User: Which surface of the sodium-specific ATP synthase epsilon chain does this minibinder cover?

Target: MATFKLEVVTPLKKVLDRDAEMVIMRTIEGDMGVMADHAPFVAELAVGEMKIKSANGEEAYFVSGGFLEISKEKTMILADEAIDVKEIDVERAKREAEIAKETLVKLKEDKDIAVTQKSLQEALTKVRIAEQYMHHL

Starting binder: MENISKEFKEELAEILKGFDRIRFVILPTGNAYIVLIKDGEKLGFVRTTEEDLKEIIRELGYDPNKSSDDPGAQYHKMYRETDAEPLKKALE

Folding the sequences together gives this model.
């Protein structure tokens, strides 16, 4: 199957570099799949799972924030957070979810509510994805 | 750059030491980024605000409302790649 260069970068490091056959991820406008020879494009990322198919198998990452950039040379994903699902600390994510729920009860300002709702969504998504991956092991 | 926090400017100055080029990006949503480039490789980024990024772009002598003619730029509200050194000096 044809491949393309895929790179995933967070603020502090390049997380991965692959020759990929396909990547599926969530954008703010819905799920999107990228294969070789995809037209140049930019999309903002939503919180969710990124699945990567390569010749050597499939891998999954939790991804939050940032944007996707498709060019002729490569597909770049610039994410605020990108974690291999096998490395997700599920108990920490559950605690983060509980803290966010407690915080939301007290908040009044729309911007503070929105930030905390995003934190809750991220934590719950981490839990969901990690539990699904462990079930398939 | 008087409206940009001292903390952000100090952090950005330290981060930029490792890079030779930068790319300013504003998405249609208004989310703004500085992509960090070393030897032609995109190795990281800094999230900021549209307002702060436009102020930086003006400080460097560019029009903050004018993107490059790069084919990929049509999908951005703002897109411009440039040398990091002028920004490093502006932050000193």
């Amino acid at each position: 199957m044809a491949t393309f260069k895929l790179e995933v970068v967070t603020p502090l490091k390049k997380v991965l570099d692959r020759d990929a056959e396909m990547v599926i991820m969530r954008t703010i406008e819905g799920d999107m799949g990228v294969m070789a020879d995809h037209a140049p494009f930019v999309a903002e990322l939503a919180v969710g799972e990124m699945k990567i198919k390569s010749a050597n198998g499939e891998e999954a990452y939790f991804v939050s924030g940032g944007f996707l950039e498709i060019s002729k040379e490569k597909t770049m994903i610039l994410a605020d957070e990108a974690i291999d699902v096998k490395e997700i600390d599920v108990e920490r994510a559950k605690r983060e979810a509980e803290i966010a729920k407690e915080t939301l009860v007290k908040l009044k300002e729309d911007k503070d509510i929105a930030v905390t709702q995003k934190s809750l969504q991220e934590a719950l998504t981490k839990v969901r994805i990690a539990e699904q991956y462990m079930h398939h092991l | 750059m008087e409206n940009i926090s001292k903390e952000f400017k100090e952090e950005l100055a330290e981060i930029l030491k490792g890079f030779d080029r930068i790319r300013f990006v504003i998405l249609p949503t208004g989310n703004a980024y500085i992509v960090l480039i070393k030897d032609g490789e995109k190795l990281g980024f800094v999230r900021t605000t549209e307002e702060d990024l436009k102020e930086i772009i003006r400080e460097l002598g560019y029009d903050p409302n004018k993107s490059s003619d790069d084919p990929g730029a049509q999908y951005h509200k703002m897109y411009r790649e440039t040398d990091a050194e002028p920004l490093k000096k502006a932050l000193e």

Model: It covers mostly strands and adjoining loops, a hydrophobic patch bordered by charges. All structures and binding outcomes here are computed rather than measured. Each variant is built on the reference, the best design so far. Residues are the binder's unless marked as the target's.

User: N31 hydrogen-bonds to target E44, and Y33 rests against target G66 and F67. Does N31H/Y33T disrupt association?

Model: Yes, predicted association is severely disrupted, and no reliable bound structure emerges. Losing either the amide or the aromatic ring could be responsible.

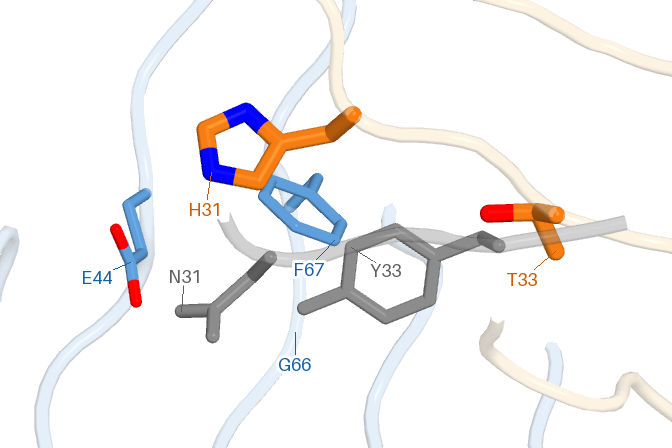
N31H/Y33T near target E44, G66 and F67, with old side chains gray, new ones orange and target residues blue. Throughout, dashed lines are the polar contacts of just the one model drawn; the text counts only contacts that most of the models share.

User: T29 hydrogen-bonds to target E44, while F45 nestles among target T10, P11, L78 and A79. Is T29S/F45A a downgrade?

Model: Yes, a predicted downgrade, with the binder's placement uncertain. Alanine probably leaves a hydrophobic gap, though serine may contribute.

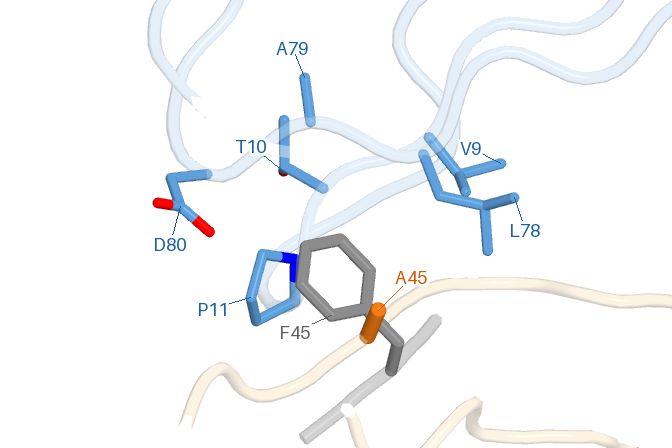
F45A near target P11, L78 and A79.

User: I'm planning N31D, replacing the amide bonded to target E44. What happens to binding?

Model: Predicted binding decreases, and the complex is poorly defined. Aspartate is similar in size but likely repels the glutamate.

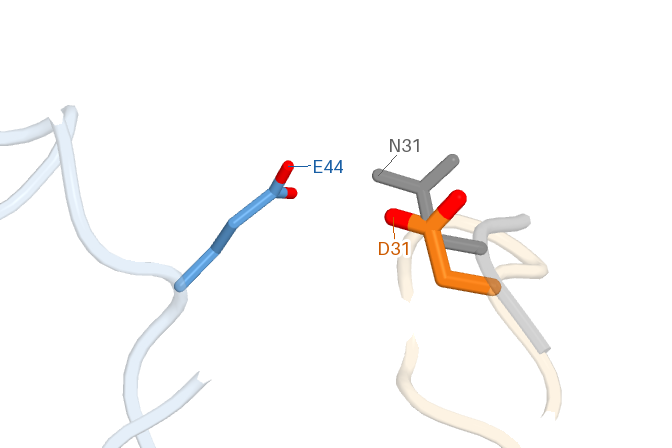
N31D beside target E44.

User: H76, in a loop, touches target V42. How would H76T change engagement?

Model: It greatly strengthens modelled engagement and becomes the reference. Threonine keeps that contact, while L43 and F45 gain backbone hydrogen bonds to target K13 and P11. P71 replaces Y75 against target P40. The smaller residue may let the binder settle better.

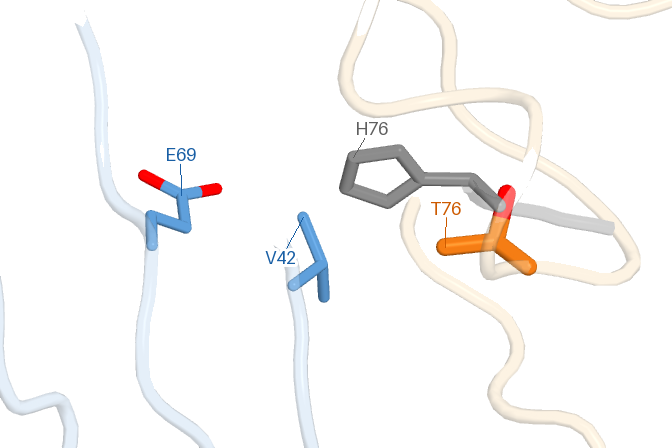
H76T near target V42 and E69.

User: K42 contacts target M76, P71 target P40, and Y79 target V42 and E69. Tighter or looser after K42P/P71D/Y79A?

Model: Looser, in the prediction. P42 adds target E7 and V9, and D71 still meets target P40, but A79 loses its contacts and F45 its backbone bond. Removing tyrosine or putting proline in a strand could explain it.

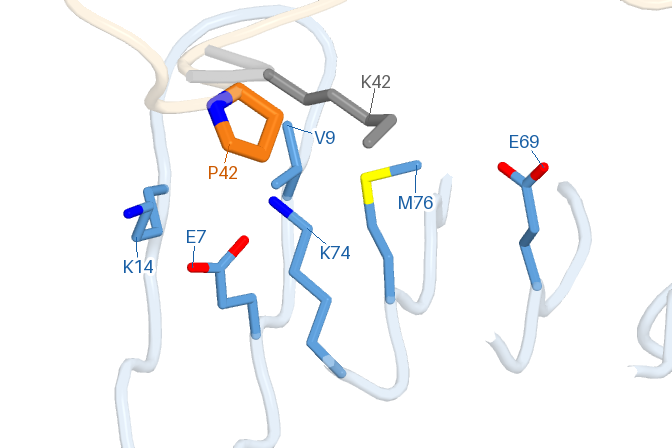
K42P near target E7, V9 and M76.

User: R47 forms a salt bridge with target D80, and helical Y75 lies against target F41 and V42. Does R47Y/Y75I disrupt association?

Model: Yes, computed association suffers greatly, leaving no dependable arrangement. Both the charge pair and the ring at 75 may matter.

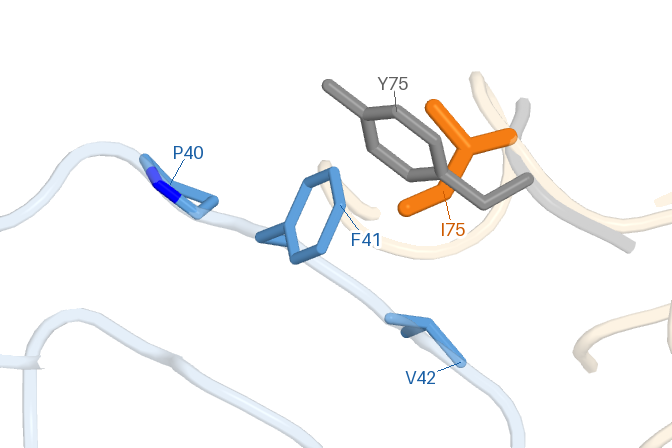
Y75I near target P40, F41 and V42.

User: On the binder's strands, R23 pairs with target E69, V35 touches target L78, and R47 pairs with target D80 near target K118. Is R23K/V35A/R47K a downgrade?

Model: No, a predicted upgrade, and all three substitutions carry forward. Both salt bridges survive, although A35 only grazes target L78 and two backbone bonds disappear. K47 may ease repulsion from target K118, but no substitution is isolated.

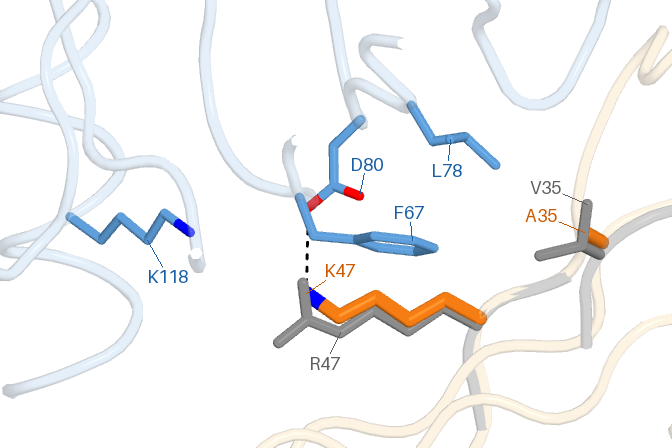
R47K and V35A near target L78, D80 and K118.

User: G44, in a strand, skims target V9, T10 and P11. What happens if I introduce G44Q?

Model: Binding is expected to decrease. Q44 only brushes target P11, and E41 and K42 lose salt bridges to target K14 and E69. The added bulk may shift the strand.

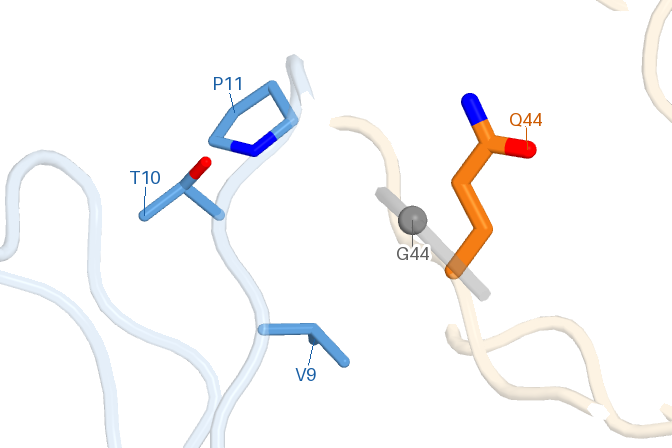
G44Q near target V9, T10 and P11.

User: K23 and K42 both pair with target E69, and K42 also touches target M76. How would K23R/K42V change engagement?

Model: Modelled engagement is essentially unchanged, so the reference stays. R23 keeps its bridge, V42 meets target V9 and M76, and F45 regains its backbone bond. These gains may offset the bridge lost at 42.

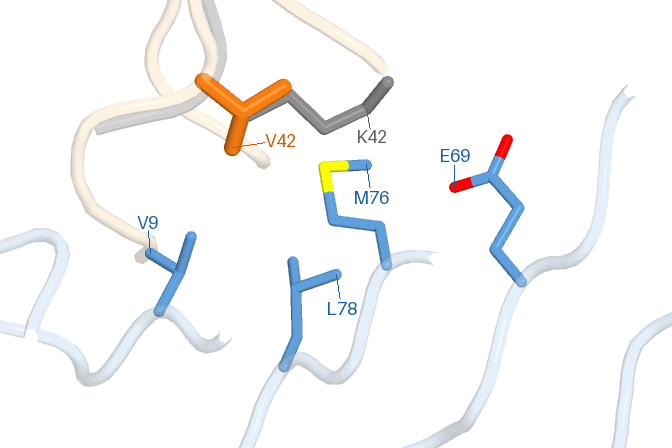
K42V near target V9, E69 and M76.

User: Y33 covers target G66 and F67. Tighter or looser after Y33V alone?

Model: Much looser by prediction, with no trustworthy placement. Valine probably cannot span the flat surface that the target's glycine exposes.

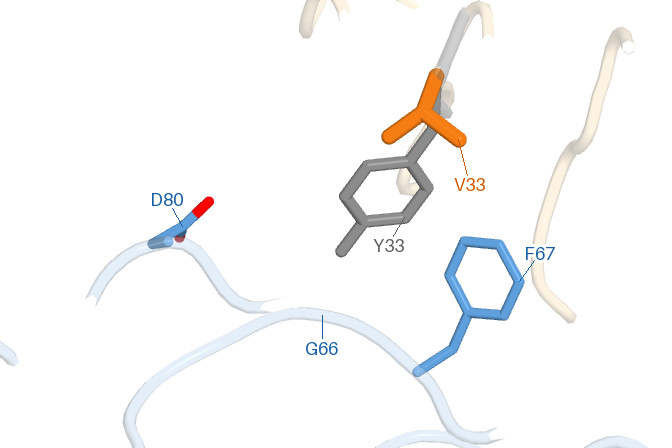
Y33V near target G66 and F67.

User: A35 hardly reaches target L78. Does A35I disrupt association?

Model: No, predicted association is about the same, and alanine stays. Isoleucine contacts target F67 and L78, but filling this space apparently adds little.

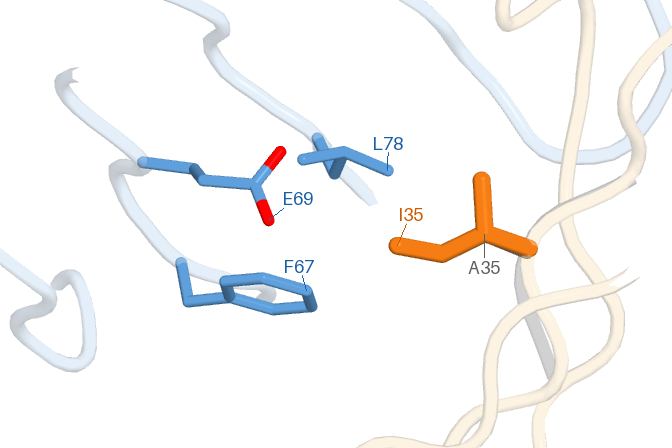
A35I near target F67 and L78.

User: N31 bonds to target E44, and F45 sits among target V9, P11 and L78. Is N31R/F45H a downgrade?

Model: Yes, a large predicted downgrade, without a credible complex. Histidine may be too polar for that patch, or arginine too long for its site.

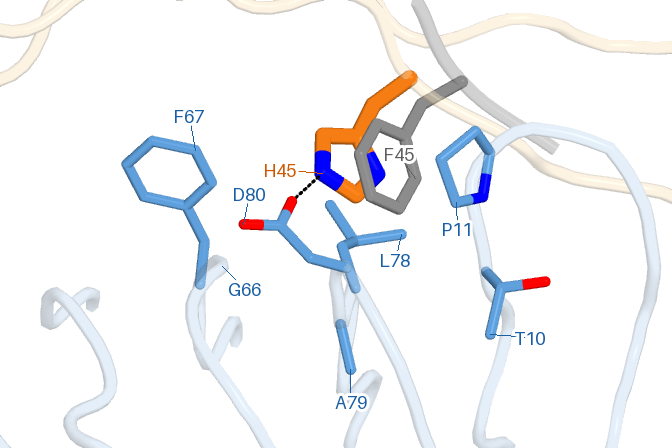
F45H near target P11, L78 and A79.

User: Suppose I introduce only F45Y in that same hydrophobic patch. What happens to binding?

Model: Computed binding falls sharply. Tyrosine gains hydrogen bonds to target A79 and D80 but leaves target V9. The contacts alone don't explain the drop; burying a hydroxyl may cost more than those bonds return.

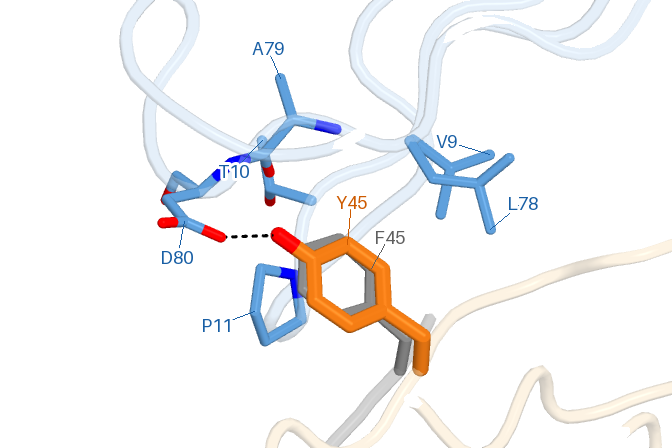
F45Y near target V9, A79 and D80.

User: L27 touches target E44 and F67, beside Y33 on target G66 and F67. How would L27I/Y33I change engagement?

Model: It greatly weakens predicted engagement, leaving the docking unresolved. This echoes Y33V, though L27I could also hurt.

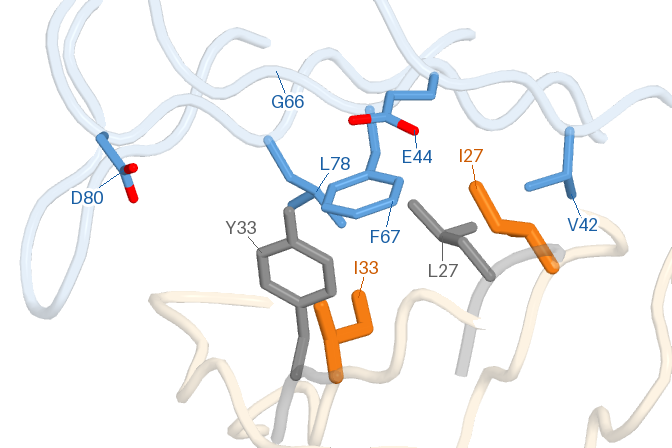
L27I/Y33I near target E44, G66 and F67.

User: K23V/Y33E replaces a partner of target E69 and the ring over target G66 and F67. Tighter or looser?

Model: Far looser, as modelled. V23 makes no lasting contact, and E33 touches target F67 but approaches target D80. Lost attraction and new repulsion probably compound the ring's removal.

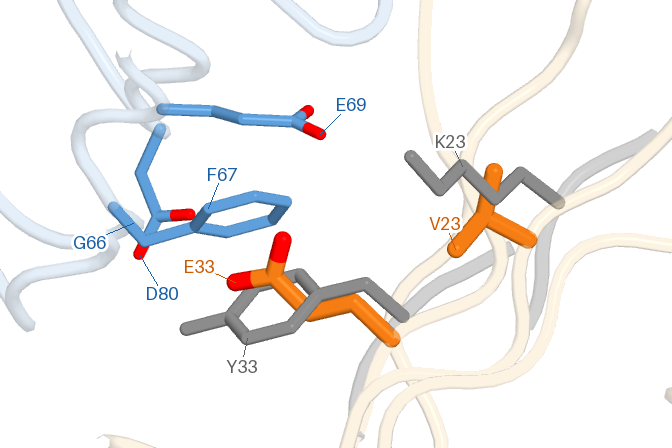
K23V/Y33E near target F67, E69 and D80.

User: K47 pairs with target D80, and Y75 leans on target F41 and V42. Does K47E/Y75G disrupt association?

Model: Yes, severe disruption is predicted. E47 faces a like charge at target D80, and G75 scarcely reaches target V42. Repulsion and lost packing plausibly both contribute.

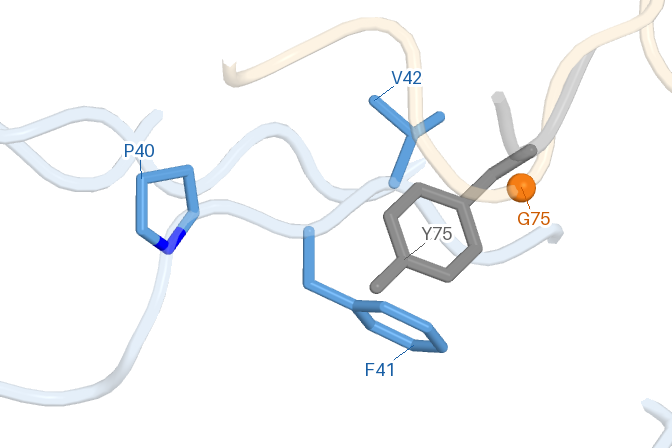
Y75G near target F41 and V42.

User: L43 lightly contacts target V9, T10 and L12 through K14. Y79 touches target V42 and hydrogen-bonds to target E69. Is L43Y/Y79H a downgrade?

Model: Yes, a steep one in the prediction. Y43 lies against target V9 and M76, while H79 retains only the hydrogen bond. Crowding at 43 or reduced packing at 79 might be responsible.

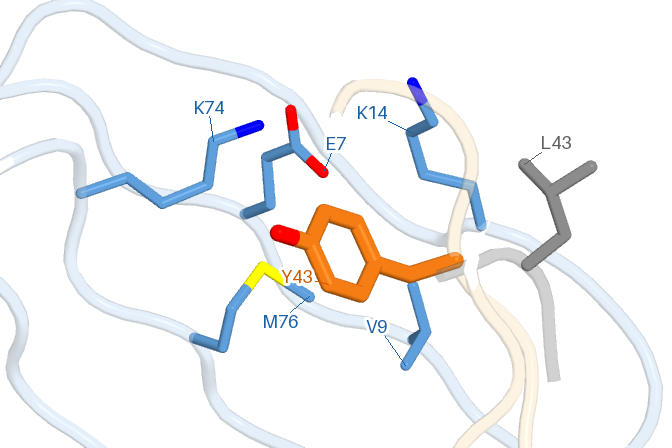
L43Y near target V9 and M76.

User: K42 contacts target E69 and M76, and helical G72 just reaches target V42. What happens to binding with K42V/G72N?

Model: Predicted binding increases, making this the reference. V42 meets target V9 and M76, and F45 recovers its backbone bond. N72 fits against target P40, F41 and V42 and hydrogen-bonds to the backbone of target F41 and I70. Those bonds may explain the gain, although neither substitution appears alone.

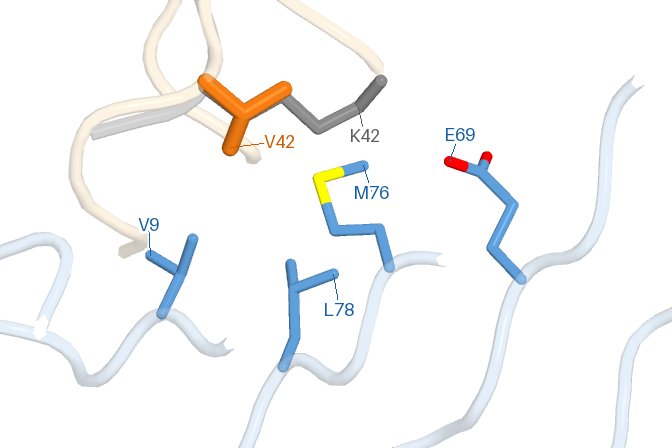
K42V beside target V9, E69 and M76.

User: Which design is best overall?

Model: The one carrying R23K/V35A/K42V/R47K/G72N/H76T, with a confidently modelled interface and far better predicted binding than the start.

Final binder: MENISKEFKEELAEILKGFDRIKFVILPTGNAYIALIKDGEVLGFVKTTEEDLKEIIRELGYDPNKSSDDPNAQYTKMYRETDAEPLKKALE

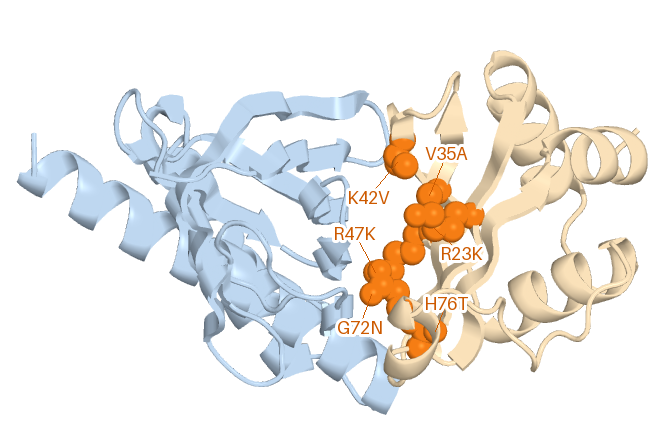
The final complex, with the target pale blue, the binder pale orange and substituted side chains as orange spheres.

User: What does this target want from a binder?

Model: The predictions favor phenylalanine at 45 against target P11 and L78, and tyrosine at 33 over target G66 and F67, with V25 and L27 alongside. Around these, they favor positive charges at 23 and 47 facing target E69 and D80, and neutral hydrogen-bonding residues at 29 and 31 facing target E44. Near target V42, compact T76 is preferred, accompanied in the best design by N72, Y75 and Y79. Position 35 accepts small or larger aliphatic residues.

They disfavor replacing the ring at 33, adding polarity at 45, swapping G44 for bulky glutamine, and placing acids beside the target's carboxylates.